The target was a DUF7674 domain-containing protein from Pseudonocardiaceae: MADWRTRAASLLPELTAVVERESWSCHVFLTELWQLALDGHREDDRDLLTRVYGFAHWCFRQEQFLANAAVVSFYEHVFDEWELRDAVAPWLPTEVVDKVRPLWEWRWPQERLSEVDRLLSGSGTPGERAV

The starting binder was this nanobody, numbered sequentially along the chain: EVQLVESGGGLVQPGRSLTLSCAASGFPIFTYVMGWYRQAPGKQRELVAAIGSGFTKYADSVKGRFTISRDNAKNSIYLQMNSLRPEDTALYYCAARDVIREKTYWGQGTQVTVSS

Predicted starting complex, target first:
């Protein structure tokens, strides 16, 4: 059985305390996961980023609740730290972008959306990323 | 099954306040982007306010007057409507957006009428 808590504790021991505090839902964990991803991008820590984005993508591929949570609590926010956009873009699978882009369209001015579209059009596919 | 039930509509005078409630069942509301939409007779349904993980969004016509909020313990969202105007008269719908299935779940609507 795909239990997000067990998988999170195994893959991301850095966040074990968050897993233990969060008694019923992955949303808080996914929010903290994005904060950890920011640390990984700022330090250029490829191992950490591989584990972080790997967990988020695993959630995306699960049934509706985990998949929606991954989009709403993690993927929607990945361009919030605008200065990191070049580092973030290669980590986003095409299938994820297809689901999250409508949320970005809804929130963002066209200029920001156009820049993100340019960044993502230059990225490889999710299955081509070295991890 | 996702179910959304609005309440709190009514007839009010201009300048007064009203609070709408939307009780959700069949899912935890933080799973979806939640929102309030409205439709006046002869007009298209329009977004009023939305609340997601870490953001809110408001239509320009209601900014500063309306506030969306969420109570996860009651599995409910609310719309506080202050300084109501006749142009706020509409049927107000609660909505939940499933971004994976690309589906919006709608409530039945609650009528708000702002009139002298």

All structures and binding effects here were computed predictions, and only experiments could confirm them.

We begin with V99D, in the binder's CDR3. Val99 lay against the target's Val71 and Leu103 and made a backbone hydrogen bond to Asn68. Put simply, V99D was predicted to make this binder stick far less tightly. The mutant could not be placed on the target with confidence, probably because burying a carboxylate among hydrophobic side chains is costly. Valine stayed.

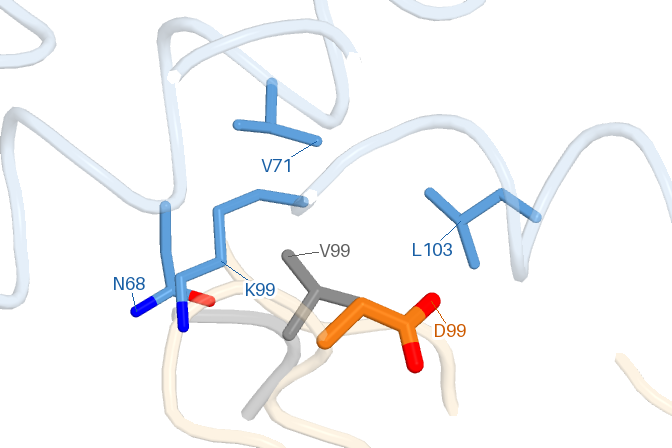
V99D is laid onto the earlier design's pose, with the old side chain gray, the new one orange, and target Asn68, Val71, Lys99 and Leu103 blue. Only one of the repeated predictions is pictured each time, with dashes for its possible hydrogen bonds; the text counts only contacts that most of the models share.

Also in CDR3, R97Y replaced an arginine that only grazed the target's Asn68. What this mutant did to predicted binding was improve it. Tyr97 rested on the target's Leu103, binder Phe27 reached target Phe65, and binder Val99 settled against target Asn68 and Val72, although binder Ile100 eased off target Lys99. An aromatic ring likely suited this hydrophobic patch better than a charge did. This became the best design so far.

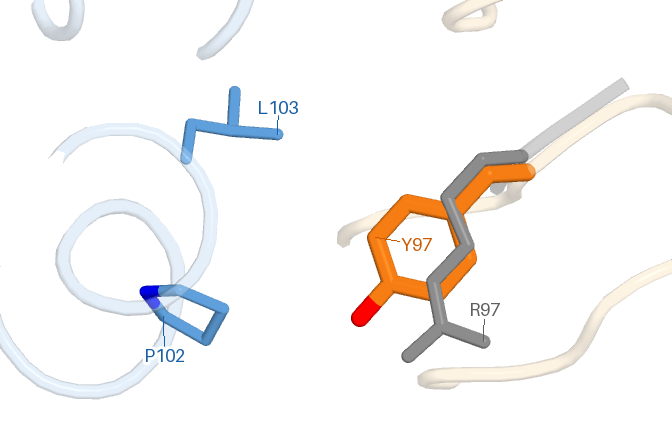
R97Y is shown beside target Pro102 and Leu103.

In CDR1, V33P changed a valine that touched the target's Leu103 and Trp106. The modelled interface after this edit was less stable, and valine was kept. Pro33 met target Val72 instead of those partners, and binder Ser53 lost its backbone hydrogen bond to target His77. Valine's shape may have mattered, and proline may also have strained the backbone.

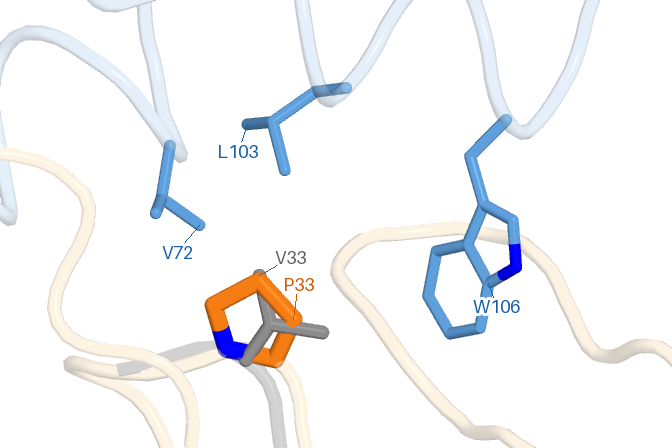
V33P is shown with target Val72, Leu103 and Trp106.

In CDR2, F55R replaced a ring lying against the target's Glu76 and Arg107. The edit was evaluated for its effect on binding, and the computed call was strongly unfavorable. Arg55 formed a hydrogen bond to target His77 and a salt bridge with Asp80, but brought its positive charge close to Arg107. Repulsion and the missing ring probably outweighed those gains, and the edit was dropped.

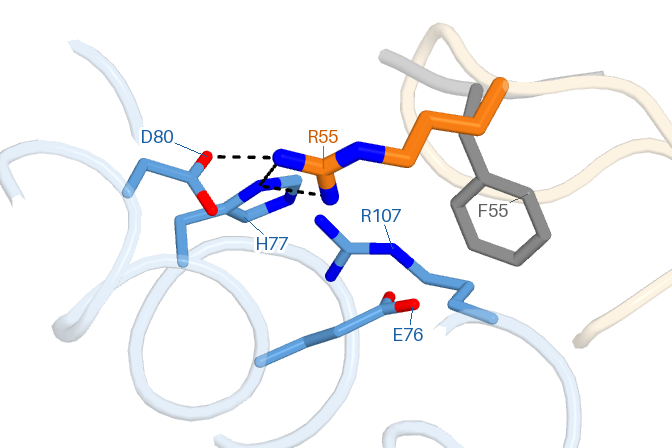
F55R is shown among target Glu76, His77, Asp80 and Arg107.

G26N added a side chain to a CDR1 glycine that just brushed the target's Phe65. With this edit, the complex was expected to form less readily. Asn26 hardly reached the target either, while binder Tyr32 shifted from target Asn68 to Phe65. The contacts offered no clear explanation, though the loop may have needed glycine's flexibility. Glycine remained.

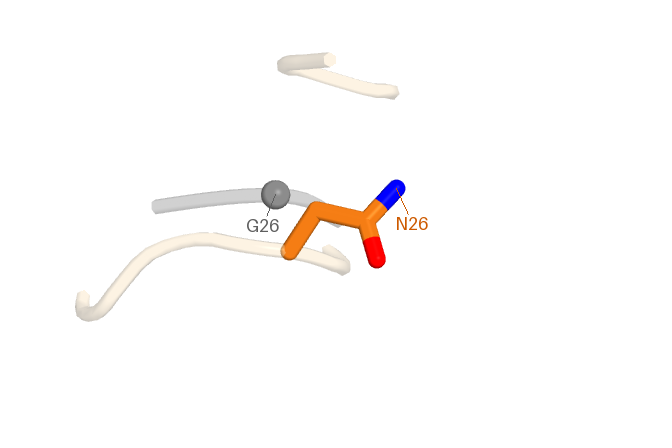
G26N is shown with no target residue near enough to draw.

K57L changed a CDR2 lysine that leaned on the target's Trp106 and hydrogen-bonded to its backbone. Put simply, the mutant was predicted to stick about as tightly as the best design so far. Leu57 touched target Trp106 and Arg107 without the hydrogen bond. Binder Tyr97 gained contact with that tryptophan, while binder Leu47 and Ala50 lost it. These changes seemingly cancelled out, and lysine stayed.

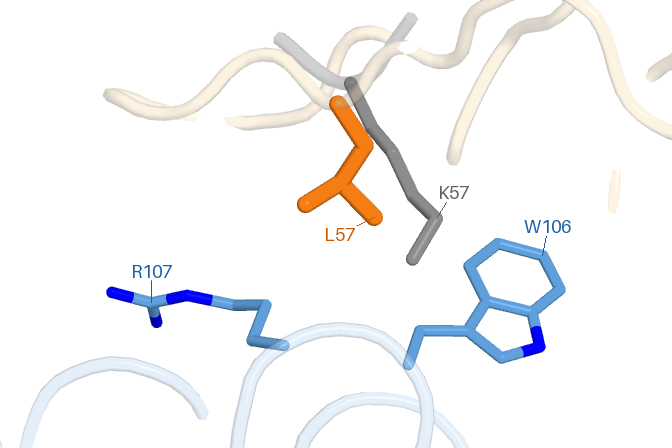
K57L is shown beside target Trp106 and Arg107.

Back in CDR3, R101L replaced an arginine hydrogen-bonded to the target's Gln64. Relative to the best design so far, this mutant reduced predicted binding. Leu101 scarcely reached the glutamine, and its side chain could not make that bond, which may explain the loss. Arginine was retained.

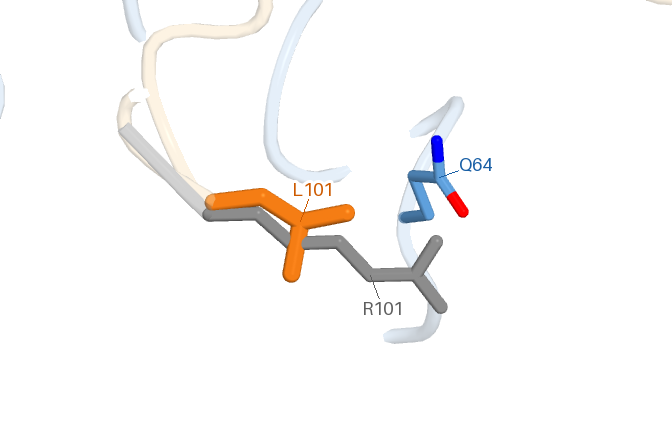
R101L is shown with target Gln64.

Next door, E102D shortened a glutamate that formed a salt bridge with the target's Lys99. The modelled interface was about as stable as before. Asp102 made no lasting contact with the target, suggesting that the bridge contributed little, as is common for ion pairs exposed to water. The edit was not carried forward.

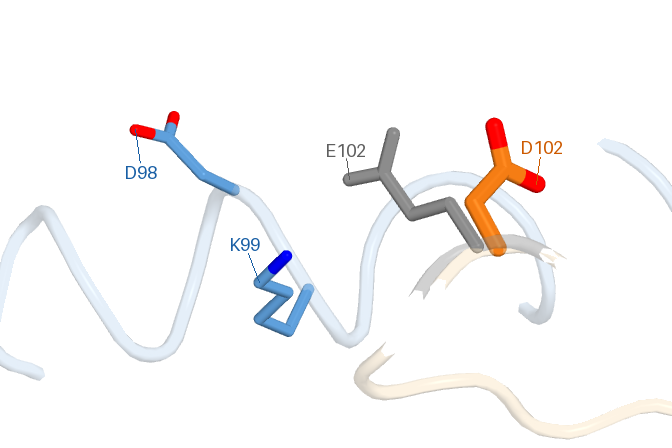
E102D is shown with target Asp98 and Lys99.

F55W enlarged the CDR2 ring that rested on the target's Glu76 and Arg107. Here the computed call on binding was favorable. Trp55 kept both contacts, added a hydrogen bond to Glu76 and reached target Trp106. The indole offered a broader surface and a hydrogen bond donor without arginine's charge, which likely explains their different fates. This mutant, carrying R97Y+F55W, became the best design so far.

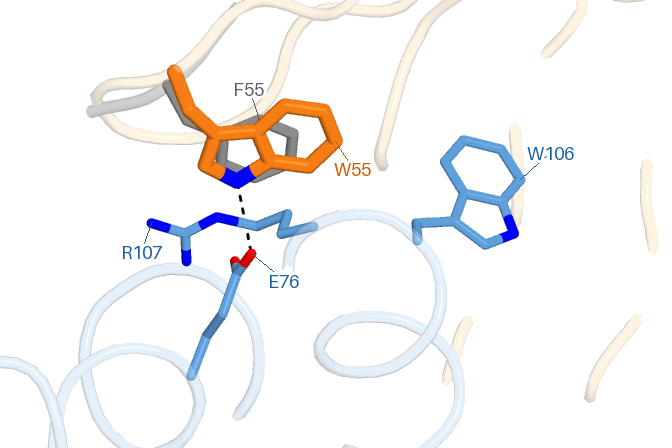
F55W is shown against target Glu76, Trp106 and Arg107.

Y97H changed the CDR3 tyrosine that sat on the target's Leu103. With histidine there, the complex was predicted to form less readily. His97 touched target Trp106 instead, binder Val33 also lost Leu103, and binder Val99 no longer pressed against target Asn68 and Val72. Tyrosine probably covered this patch better than either histidine or the original arginine, and it stayed.

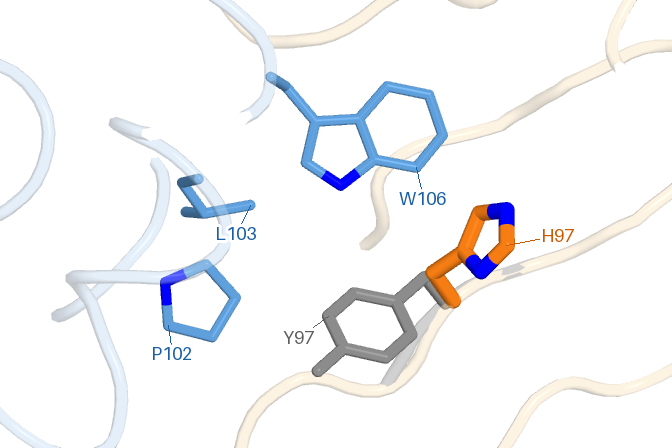
Y97H is shown with target Pro102, Leu103 and Trp106.

In CDR1, F27V replaced a phenylalanine in contact with the target's Phe65. Put simply, the binder was now predicted to stick far less tightly. Val27 had no steady partner on the target, binder Thr31 shifted from target Ala69 toward Asn68, and binder Ser53 lost target Val72. The large ring may have supported the loop's shape as well as touching the target. Phenylalanine was kept.

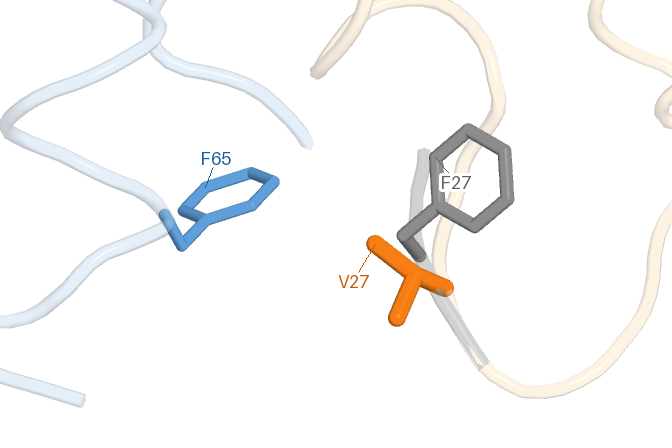
F27V is shown beside target Phe65.

A50T enlarged a CDR2 alanine that touched the target's Trp106. What this mutant did to predicted binding was essentially nothing. Thr50 made no persistent target contact, and binder Trp55 also lost touch with Trp106. Those particular contacts were apparently dispensable, but with nothing gained, alanine stayed.

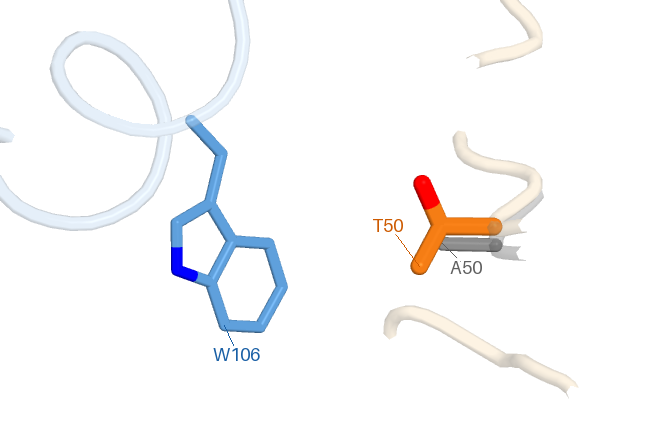
A50T is shown beside target Trp106.

V33M lengthened the CDR1 valine, which in the best design so far touched the target's Leu103. The interface after this edit was predicted to be less stable. Met33 reached both Leu103 and Trp106 on the target, and binder Asp98 gained a hydrogen bond to target Gln64, while binder Val99 lost target Val72. Taken with the proline mutant, this suggested that valine's compact, branched shape mattered more than reach. The edit was dropped.

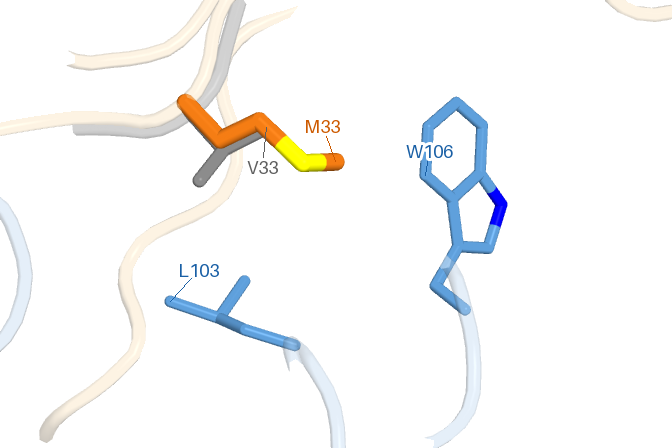
V33M is shown with target Leu103 and Trp106.

In CDR2, S53Y replaced a serine that nestled against the target's Val72 and made a backbone hydrogen bond to His77. The computed verdict on binding was strongly unfavorable. Tyr53 kept the bond but lay against target His27 instead, while binder Val99 lost target Val72 and binder Thr31 lost target Ala69. The ring was probably too bulky to fit without disturbing its neighbors. Serine remained.

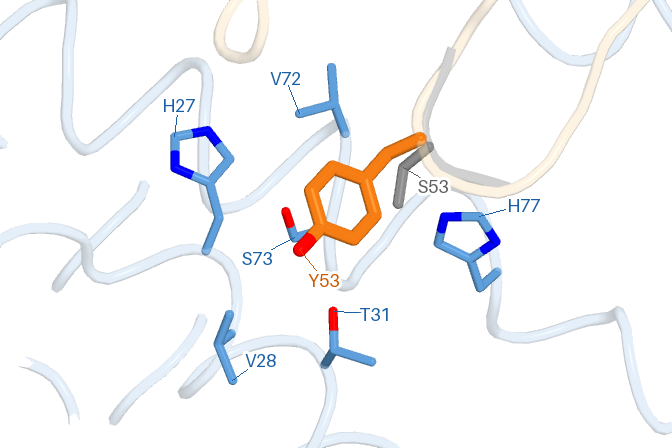
S53Y is shown among target His27, Val28, Thr31, Val72, Ser73 and His77.

Y32I changed a CDR1 tyrosine that lay against the target's Asn68. With this edit, the complex was expected to form less readily. Ile32 left Asn68 and only skimmed target Val72, with which binder Val99 lost contact. A shorter, branched side chain likely could not stand in for the flat ring, and tyrosine was retained.

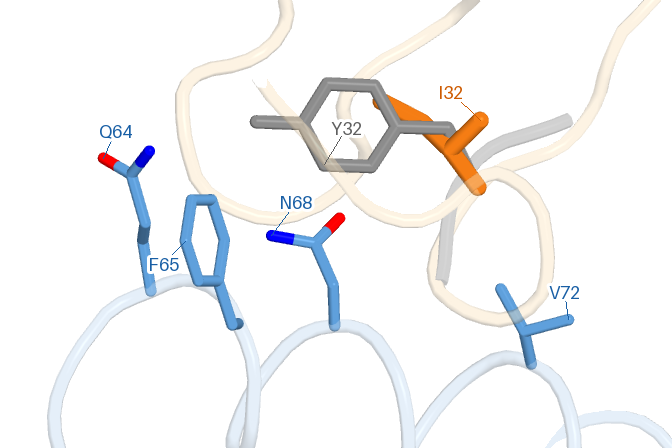
Y32I is shown with target Gln64, Phe65, Asn68 and Val72.

Beside it, T31A trimmed a binder threonine that touched the target's Ala69 and made a backbone hydrogen bond to Asn68. Put simply, T31A was predicted to make the binder stick more tightly. Ala31 sat against both target residues, although the hydrogen bond was no longer seen and binder Val99 drew away from target Asn68. A small methyl group may have fitted this helix more comfortably. This became the best design so far.

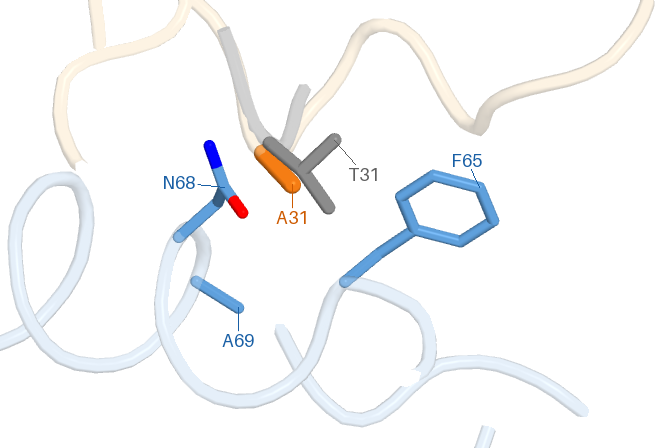
T31A is shown with target Phe65, Asn68 and Ala69.

F30Y added a hydroxyl to a CDR1 ring resting on the target's Cys26 and His27. The modelled interface was about as stable as before. Tyr30 kept target His27 and traded Cys26 for Ser25, so either ring seemed to serve. Phenylalanine stayed.

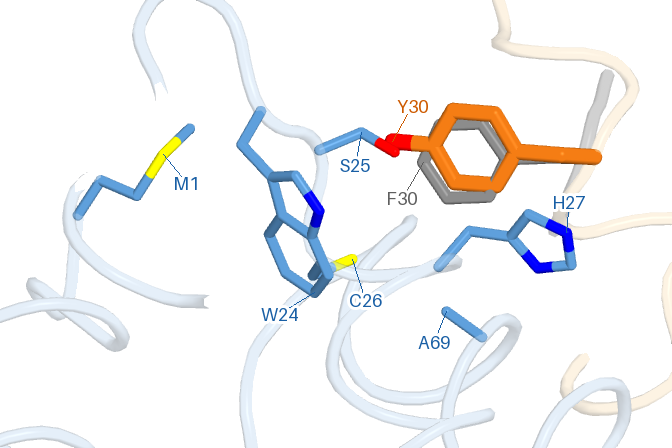
F30Y is shown near target Trp24, Ser25, Cys26 and His27.

The best design overall carried T31A+F55W+R97Y and was predicted to bind far better than the start: EVQLVESGGGLVQPGRSLTLSCAASGFPIFAYVMGWYRQAPGKQRELVAAIGSGWTKYADSVKGRFTISRDNAKNSIYLQMNSLRPEDTALYYCAAYDVIREKTYWGQGTQVTVSS

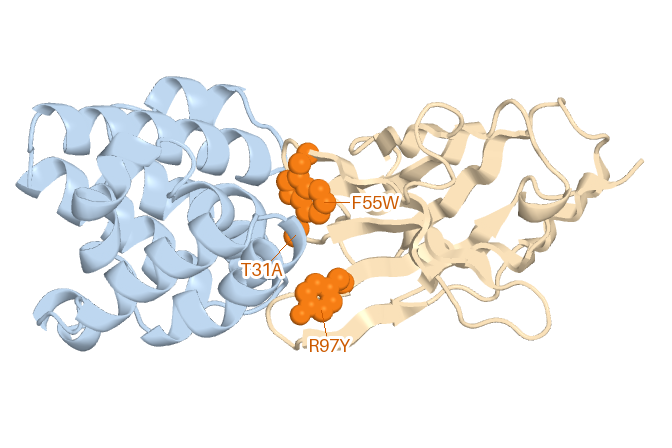
The whole final complex is shown with the target pale blue, the binder pale orange and the side chains that differ from the start as orange spheres.

So what did this target want from a binder? The predictions favored hydrophobic cover for its Val71, Val72 and Leu103, supplied by binder Val99, Tyr97 and a compact Val33. They favored aromatic rings at binder positions 27 and 32, facing target Phe65 and Asn68, and a tryptophan at 55, lying across target Glu76, Trp106 and Arg107. Small residues did best at binder positions 26, 31 and 53, and arginine did better than leucine at 101. Binder positions 30, 50, 57 and 102 each tolerated the one alternative tried.

Above all, the predictions argued against an acidic residue at binder position 99, a positive charge at 55 beside target Arg107, bulk at 53, and loss of the ring at 27. Added contacts alone were no guarantee of better predicted binding: the favored side chains appeared to match their patch of the target in size, shape and charge.